The binder covers a patch of a predicted amidohydrolase from Gammaproteobacteria where a helix lies beside a strand near the end of the target's chain. The 83-residue minibinder sets a helix against this patch and pairs its first strand with the target's, backbone to backbone.

Target sequence: MNNEKITFSLVQYPSVKGDIQKNLINHLENIKLSADYGADVVIFPELSLTGYELEIASQLAIDDTSSIISELSQAAIDNHVVIVSGAPLISGSDKPYIGAFISYPSGKTDFYRKQYLHAGEDNFVSAGSENYCFEIKGKKLFLGICADFTCSQHWLDANSAQADIYLSSVLISQNGFEHDSKILKQKAIEHNLNIVMTNYIGETGGWFSNGNSRVWDSNGNVCISANDADPCLVLCTISNDNISGRIINITKNFTR

Starting binder: MNLFSFSAANRAQLKAADDEIADAMEAAGAKVKQIAVDIEFSEDEDGRRLLVLTFDVIYISDDDPDGRRRRRRFTRTLEAVDD

Co-folded model of the target and the binder:
Amino acid sequence: MNNEKITFSLVQYPSVKGDIQKNLINHLENIKLSADYGADVVIFPELSLTGYELEIASQLAIDDTSSIISELSQAAIDNHVVIVSGAPLISGSDKPYIGAFISYPSGKTDFYRKQYLHAGEDNFVSAGSENYCFEIKGKKLFLGICADFTCSQHWLDANSAQADIYLSSVLISQNGFEHDSKILKQKAIEHNLNIVMTNYIGETGGWFSNGNSRVWDSNGNVCISANDADPCLVLCTISNDNISGRIINITKNFTR
Amino acid sequence: MNLFSFSAANRAQLKAADDEIADAMEAAGAKVKQIAVDIEFSEDEDGRRLLVLTFDVIYISDDDPDGRRRRRRFTRTLEAVDD
């Protein structure tokens, strides 16, 4: 048995604009399903609990006392998974952070704040200043949020941390996907990193998301990719010498 | 008003069916790359709740040197287990 294997579930799913409770219900369902399929880490798109809705981010911002955080912590405990999910986080100013929180099966919750903002985001949100790296099953995981991957310093920091895998929670639009995927491929090769990217489908914040939640190996090969439209789980197992997986597309008929 | 639910028992039914199909495909020399599942609840003539699972499987055959992606469909109709 090889304890070096780590299984990711990339949750490609649309968010309901600003409806944290509906989005939480959907998160919990996908977390349970991911656990059934053996995931160690379940990773959602950028700002997954609210949608990528910058104009209302200050109104939606949460802090560490929010029941949403405790509910996701309980889900991590109950399902024995690490969960990477997103929401705006209250700051010391009127501009919240673009946040991720990492919920562990131990009951611990850590926070990451997007450091490198896309053009125009600074009108609505504040930038974080600290990297986040963590270890699961002997693999070092370095976390980024979307535009973080465009900044060379973030990749240098991942190398300095001796990361094995770069995790990216994103919103990448249909118009931007070709450009951004080329950057990610280049960075995988340049820094000798496997890359795990979870993107939205559907419309959020005026953007039409391109899905294609995806894993690259350190040679820049696309190992597995979702399509651009369907809600799904991308299940991917990464070991020292192998990346394998499959996609679970689930359609539920609620009219019957 | 949304009364449909996909219970823990129903998730177990899905997983068991998925495992059966994946195992059968692998035993037949196929490497499964993707499974798309359409989940539907229906009712038979006697009023029993049915869980209808339609699997669209994308696979690569071990004996294809070009590694071409192929597709196969499976349907499983089960009596839905209640909690």

All structures and binding changes here are computed predictions, not laboratory observations. Each design swaps binder residues and is compared with the reference, the best design so far, beginning with the starting binder.

## Design 1: D18N and E40D

Q: Binder helix residue D18 hydrogen-bonds to target Y37 and forms a salt bridge with target R246, while strand residue E40 touches target N253. Does D18N with E40D improve or worsen binding?

A: It worsens predicted binding greatly, leaving no reliable placement for the binder. Losing the charge opposite R246 is a plausible cause, though this pair cannot separate the swaps.

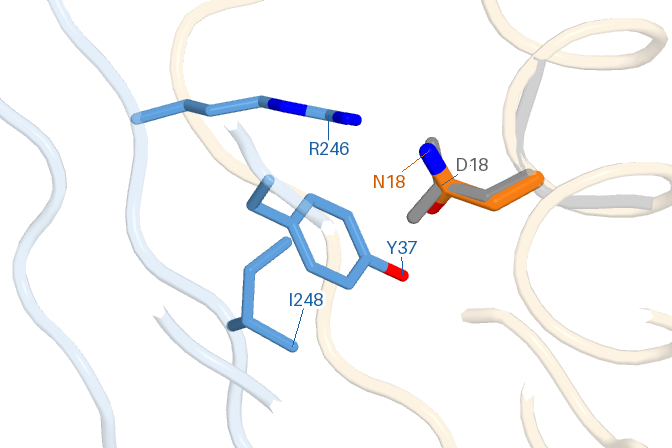
D18N near target Y37, R246 and I248, with the old side chain gray, the new one orange and target residues blue. Only one of the repeated predictions is pictured each time, with dashes for its possible hydrogen bonds; a bond that most other predictions lack is treated as absent in the text.

## Design 2: D38K and E40F

Q: On the binder's strand, D38 grazes target T251 and E40 touches target N253. Would the D38K, E40F variant be a stronger or weaker candidate?

A: Neither; it is predicted to be about equivalent, so the reference stays. K38 rests against T251 and F40 against N253, suggesting that these positions tolerate quite different chemistry.

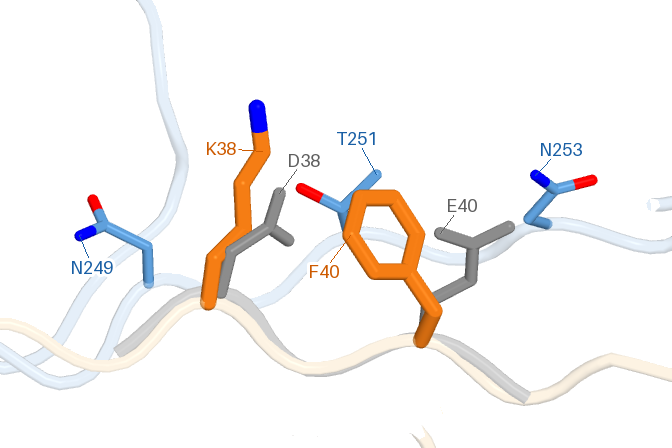
D38K and E40F beside target N249, T251 and N253.

## Design 3: A36L and V37S

Q: Binder strand residue A36 has no lasting target contact, while V37 pairs its backbone with target N249. How does A36L with V37S rate?

A: Very harmful, the prediction says, with no dependable binding arrangement. Serine favors strands less than valine does and may loosen the pairing, but the bulkier leucine could also contribute.

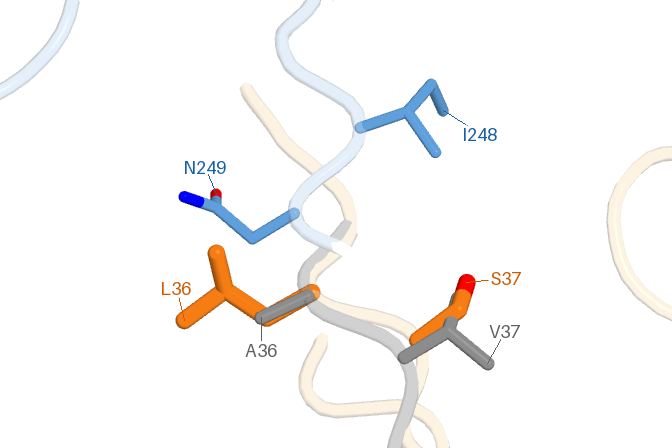
A36L and V37S beside target I248 and N249.

## Design 4: Q34D

Q: Binder strand residue Q34 lies against target I247. If we introduce Q34D, what happens to binding?

A: Predicted binding decreases, and the binder's position becomes uncertain. A short, charged aspartate is probably a poor neighbor for the hydrophobic isoleucine.

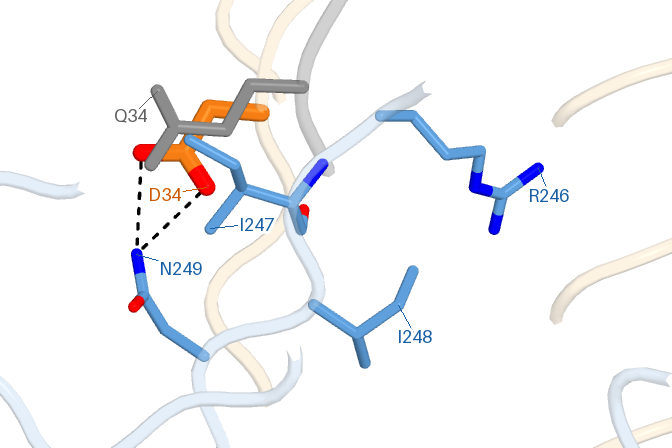
Q34D with target R246, I247, I248 and N249.

## Design 5: Q34G and I35H

Q: Binder Q34 touches target I247, while I35 pairs with that residue's backbone and leans on target R246. What consequence does Q34G with I35H have?

A: Modelled binding becomes weaker, and no clear arrangement emerges. Glycine removes a side chain and adds flexibility, while histidine replaces a good strand former, so either might unsettle the pairing.

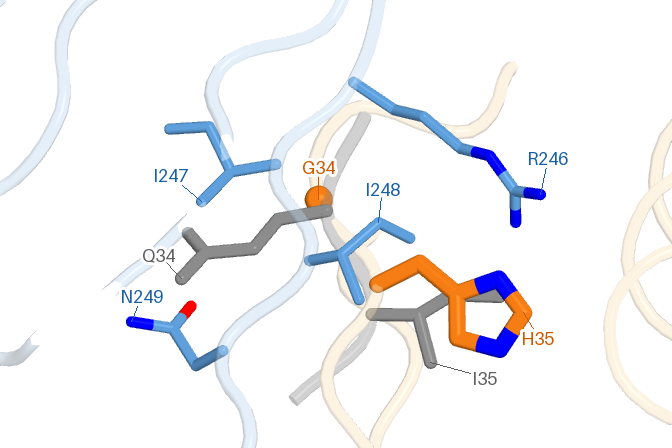
Q34G and I35H along target residues R246 to N249.

## Design 6: D18A

Q: Binder D18 reaches both Y37 and R246 on the target. Does D18A alone improve or worsen binding?

A: It worsens it sharply in the prediction, and the binder cannot be placed with confidence. Alanine offers neither the side-chain hydrogen bond nor the salt bridge, which suggests that the aspartate anchors the helix.

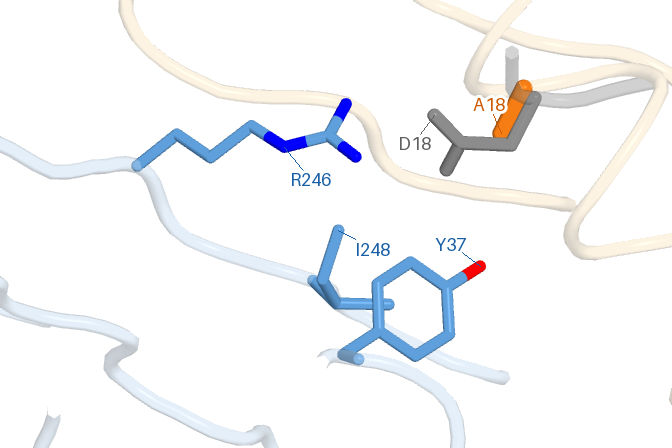
D18A near target Y37, R246 and I248.

## Design 7: Q34L

Q: Binder Q34 sets a polar side chain against target I247. Would Q34L make a stronger or weaker candidate?

A: Stronger, by prediction, and it becomes the reference. L34 keeps the I247 contact and also touches target G245 and R246. Leucine probably suits this partly hydrophobic spot better than glutamine or aspartate does.

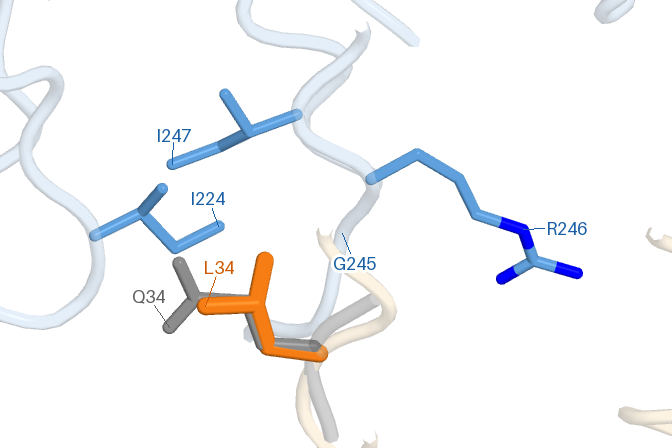
Q34L among target I224, G245, R246 and I247.

## Design 8: D18N

Q: With L34 in place, binder D18 still bonds to target Y37 and R246. How does D18N rate by itself?

A: Very harmful to predicted binding, with no trustworthy placement. Asparagine has nearly aspartate's shape and can hydrogen-bond, so the missing negative charge is the likeliest explanation.

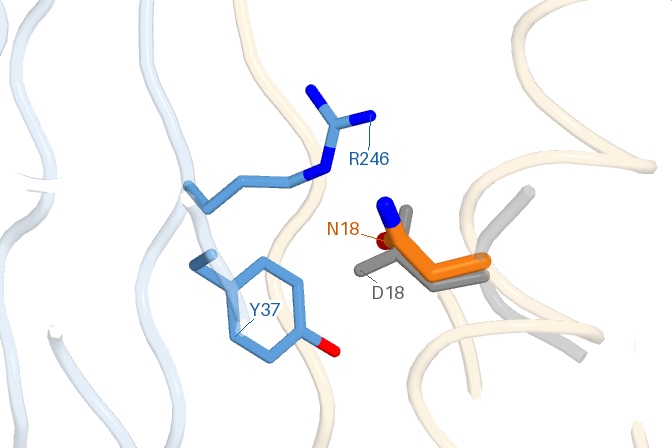
D18N beside target Y37 and R246.

## Design 9: R11L and A22E

Q: In the binder's helix, R11 forms salt bridges with target E29 and D36 and lies against K32 and L33; binder A22 just brushes target R246. What happens with R11L and A22E?

A: Computed binding decreases steeply. Neither new residue holds a target contact, the binder shifts, and its D18 stops packing against target Y37. Lost salt bridges may be responsible, though A22E could share the blame.

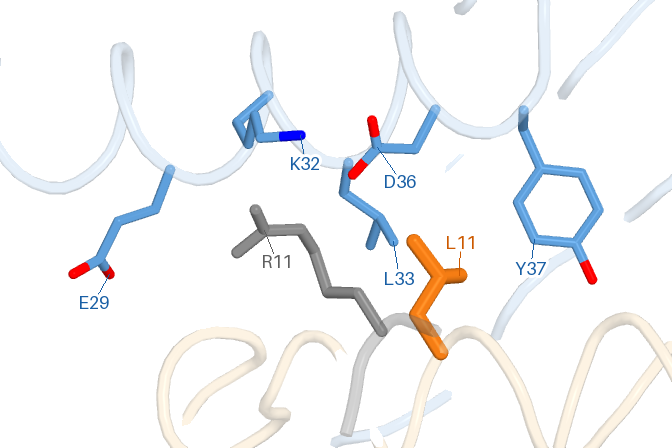
R11L with target E29, K32, L33, D36 and Y37.

## Design 10: L3I and D38N

Q: In the reference, binder loop residue L3 touches target Y13, P14 and P231, and binder D38 hydrogen-bonds to target N249. What consequence does L3I with D38N have?

A: Predicted binding becomes stronger, and both swaps join L34 in the reference. I3 now touches target N26, while N38 keeps the bond to N249. These contacts do not clearly explain the gain, and neither swap can take sole credit.

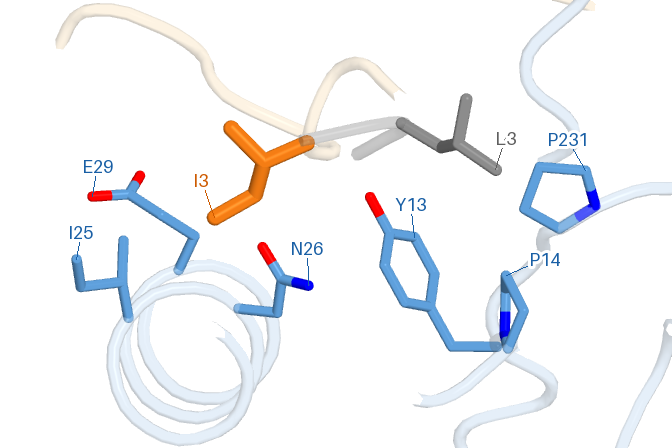
L3I with target Y13, P14, N26 and P231.

## Design 11: S5N and R11L

Q: Binder loop residue S5 touches target E29, while R11 lies along target K32 and L33 and forms a salt bridge with D36. Does S5N with R11L improve or worsen binding?

A: It worsens modelled binding greatly. Both positions lose steady contact, and the binder shifts, separating its F6, K15 and L34 from target L33, Y37 and I247, respectively. A second setback involving R11L hints that arginine holds the helix in place, although neither design isolates it.

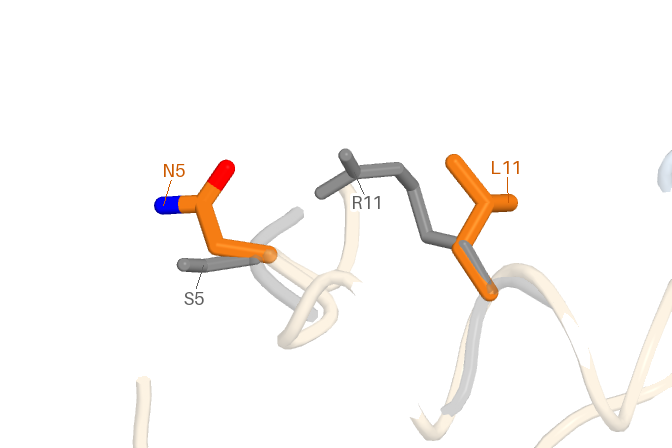
S5N and R11L, with no target residue close enough to draw.

## Design 12: F4I and I35K

Q: Binder loop residue F4 nestles against target L33, L233 and I250. Binder I35 makes backbone bonds with target G245 and I247 and touches R246. Would F4I with I35K be stronger or weaker?

A: Much weaker, the prediction suggests, and where the binder sits is unclear. Isoleucine may cover the hydrophobic patch less well, or lysine may be repelled by R246.

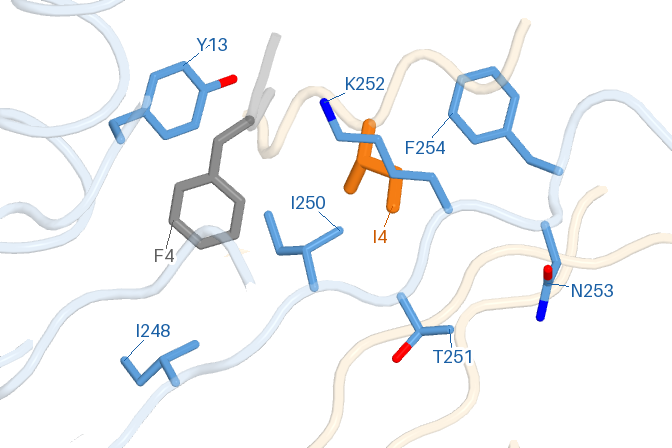
F4I near target Y13, I248, I250 and F254.

## Design 13: F4D and D18E

Q: Binder F4 meets target L33, L233 and I250, and binder D18 bonds to target Y37 and R246. How does F4D with D18E rate?

A: Very harmful, as computed. The binder adopts a different arrangement, with D4 making no lasting contact and E18 hydrogen-bonding to target T251. Charge may be unwelcome on the hydrophobic patch, and glutamate may be too long for aspartate's site.

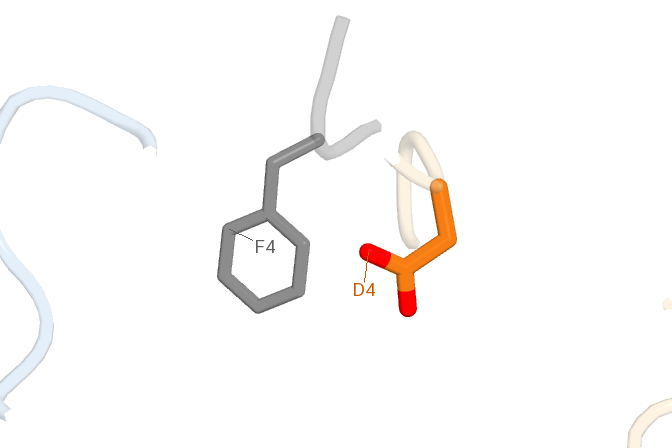
F4D, with no target residue within drawing range.

## Design 14: F4E and F41Y

Q: Binder F4 covers that same hydrophobic patch, while strand residue F41 touches target I250 and F254. If we introduce F4E and F41Y, what happens?

A: Expected binding decreases sharply. E4 trades the patch for a backbone hydrogen bond with target K252, Y41 retains only F254, and binder N38 loses its bond to target N249. Reduced hydrophobic contact, from either swap, is a reasonable explanation.

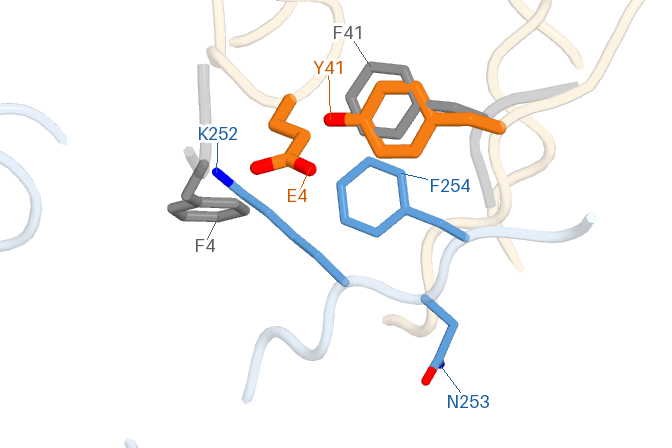
F4E and F41Y beside target K252, N253 and F254.

## Design 15: R11Q and I35A

Q: Binder R11 contacts target K32, L33 and D36, and binder I35 lies along target G245 to I247. What consequence does R11Q with I35A have?

A: Predicted binding becomes far weaker, without a convincing bound arrangement. Glutamine cannot form the salt bridge to D36, and alanine offers R246 less surface; either loss could matter.

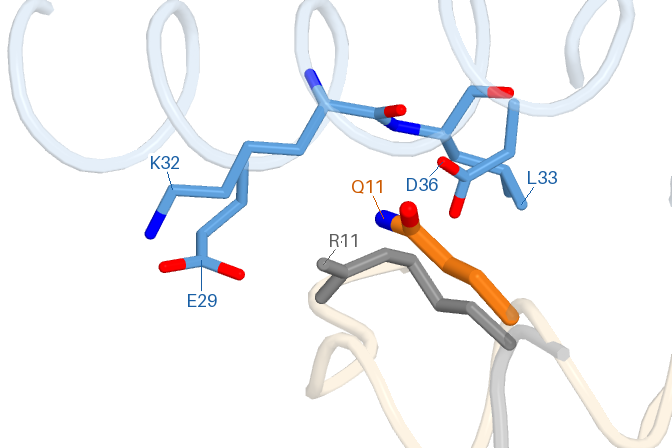
R11Q near target E29, K32, L33 and D36.

## Design 16: I35H and I39H

Q: Along the binder's strand, I35 makes backbone bonds with target G245 and I247, and I39 with target N249 and T251. Does I35H with I39H improve or worsen binding?

A: It worsens computed binding severely, leaving the placement unresolved. Histidine can make the same backbone bonds, but branched isoleucine probably does more to keep the strand extended for pairing.

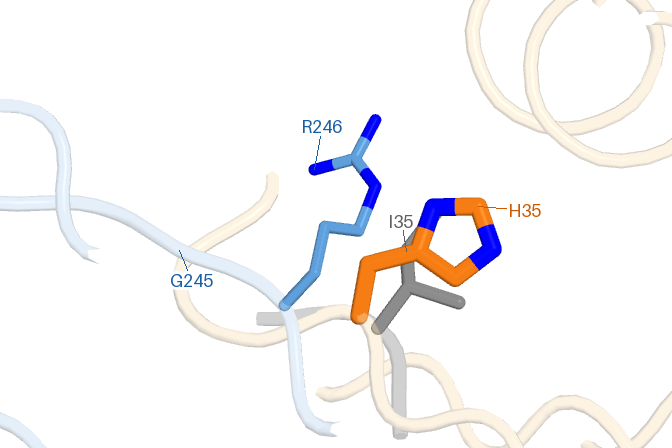
I35H beside target G245 and R246.

## Design 17: N2E and F41E

Q: Binder loop residue N2 skims target Y13 and T255, while binder F41 rests on target I250 and F254. Would N2E with F41E be stronger or weaker?

A: Much stronger, by prediction, and both swaps enter the reference. E2 touches target K252, and E41 forms a salt bridge with it. Binder M1 gains contact with target P231, and binder F4 with T251 and K252, although I39 loses its backbone bond to T251. The two acids probably complement the lysine's positive charge, but their separate contributions are unknown.

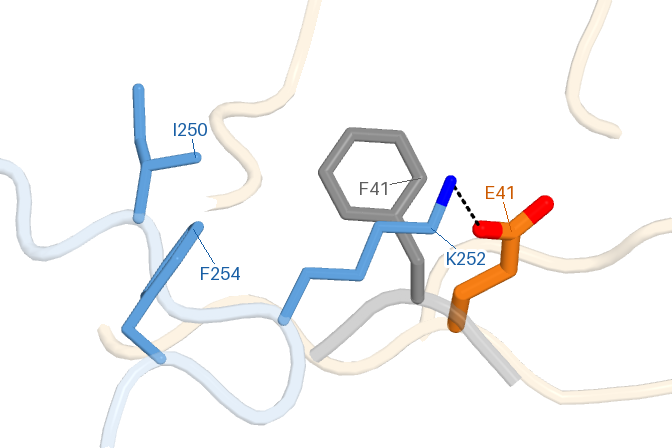
F41E with target I250, K252 and F254.

## Design 18: F4V and K33V

Q: Binder F4 now touches target I250, T251 and K252, and binder strand residue K33 pairs its backbone with target G245. How does F4V with K33V rate?

A: Very harmful to modelled binding. V4 keeps the same neighbors, but the binder shifts and V33 pairs with target I247. Binder M1 and I3 gain contacts, while E2, F6 and D18 lose their packing against target K252, L33 and R246, respectively. The strand pairing appears to slip, though either swap could be the trigger.

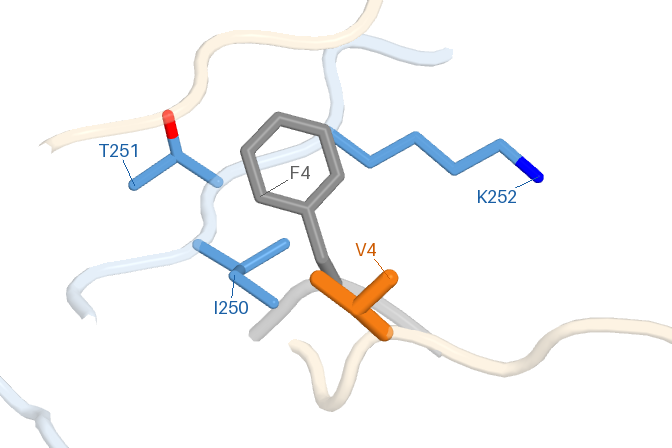
F4V beside target I250, T251 and K252.

## What this target wants

The best overall is design 17, which carries N2E, L3I, Q34L, D38N and F41E. It is predicted to bind far better than the starting binder, with a confidently modelled interface.

Final binder: MEIFSFSAANRAQLKAADDEIADAMEAAGAKVKLIAVNIEESEDEDGRRLLVLTFDVIYISDDDPDGRRRRRRFTRTLEAVDD

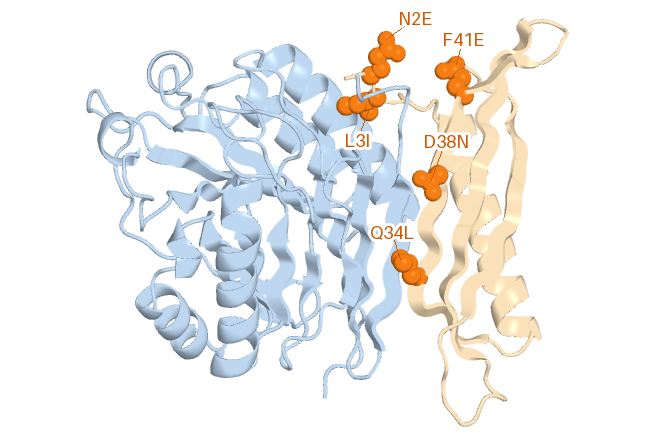
The final complex, with the target pale blue, the binder pale orange and side chains that differ from the start as orange spheres.

The predictions favor a binder strand whose positions 33, 35 and 37 pair with the backbone of target G245, I247 and N249. Leucine at binder position 34, against target I224 and I247, helps on its own, whereas aspartate hurts. Branched hydrophobic residues seem preferable at 35 and 37, although that evidence comes from paired swaps.

On the binder's helix, the clearest preference is for aspartate at 18, facing target Y37 and R246. Arginine at 11, opposite target D36, also appears valuable, as does phenylalanine at loop position 4, near target I250, though neither is ever swapped alone. Glutamates at 2 and 41 are favored together around target K252, while binder positions 38 and 40 look more forgiving.

The changes to avoid, by these predictions, are neutralizing binder D18 or R11, shrinking or charging F4, and putting weaker strand formers in the middle of the paired strand.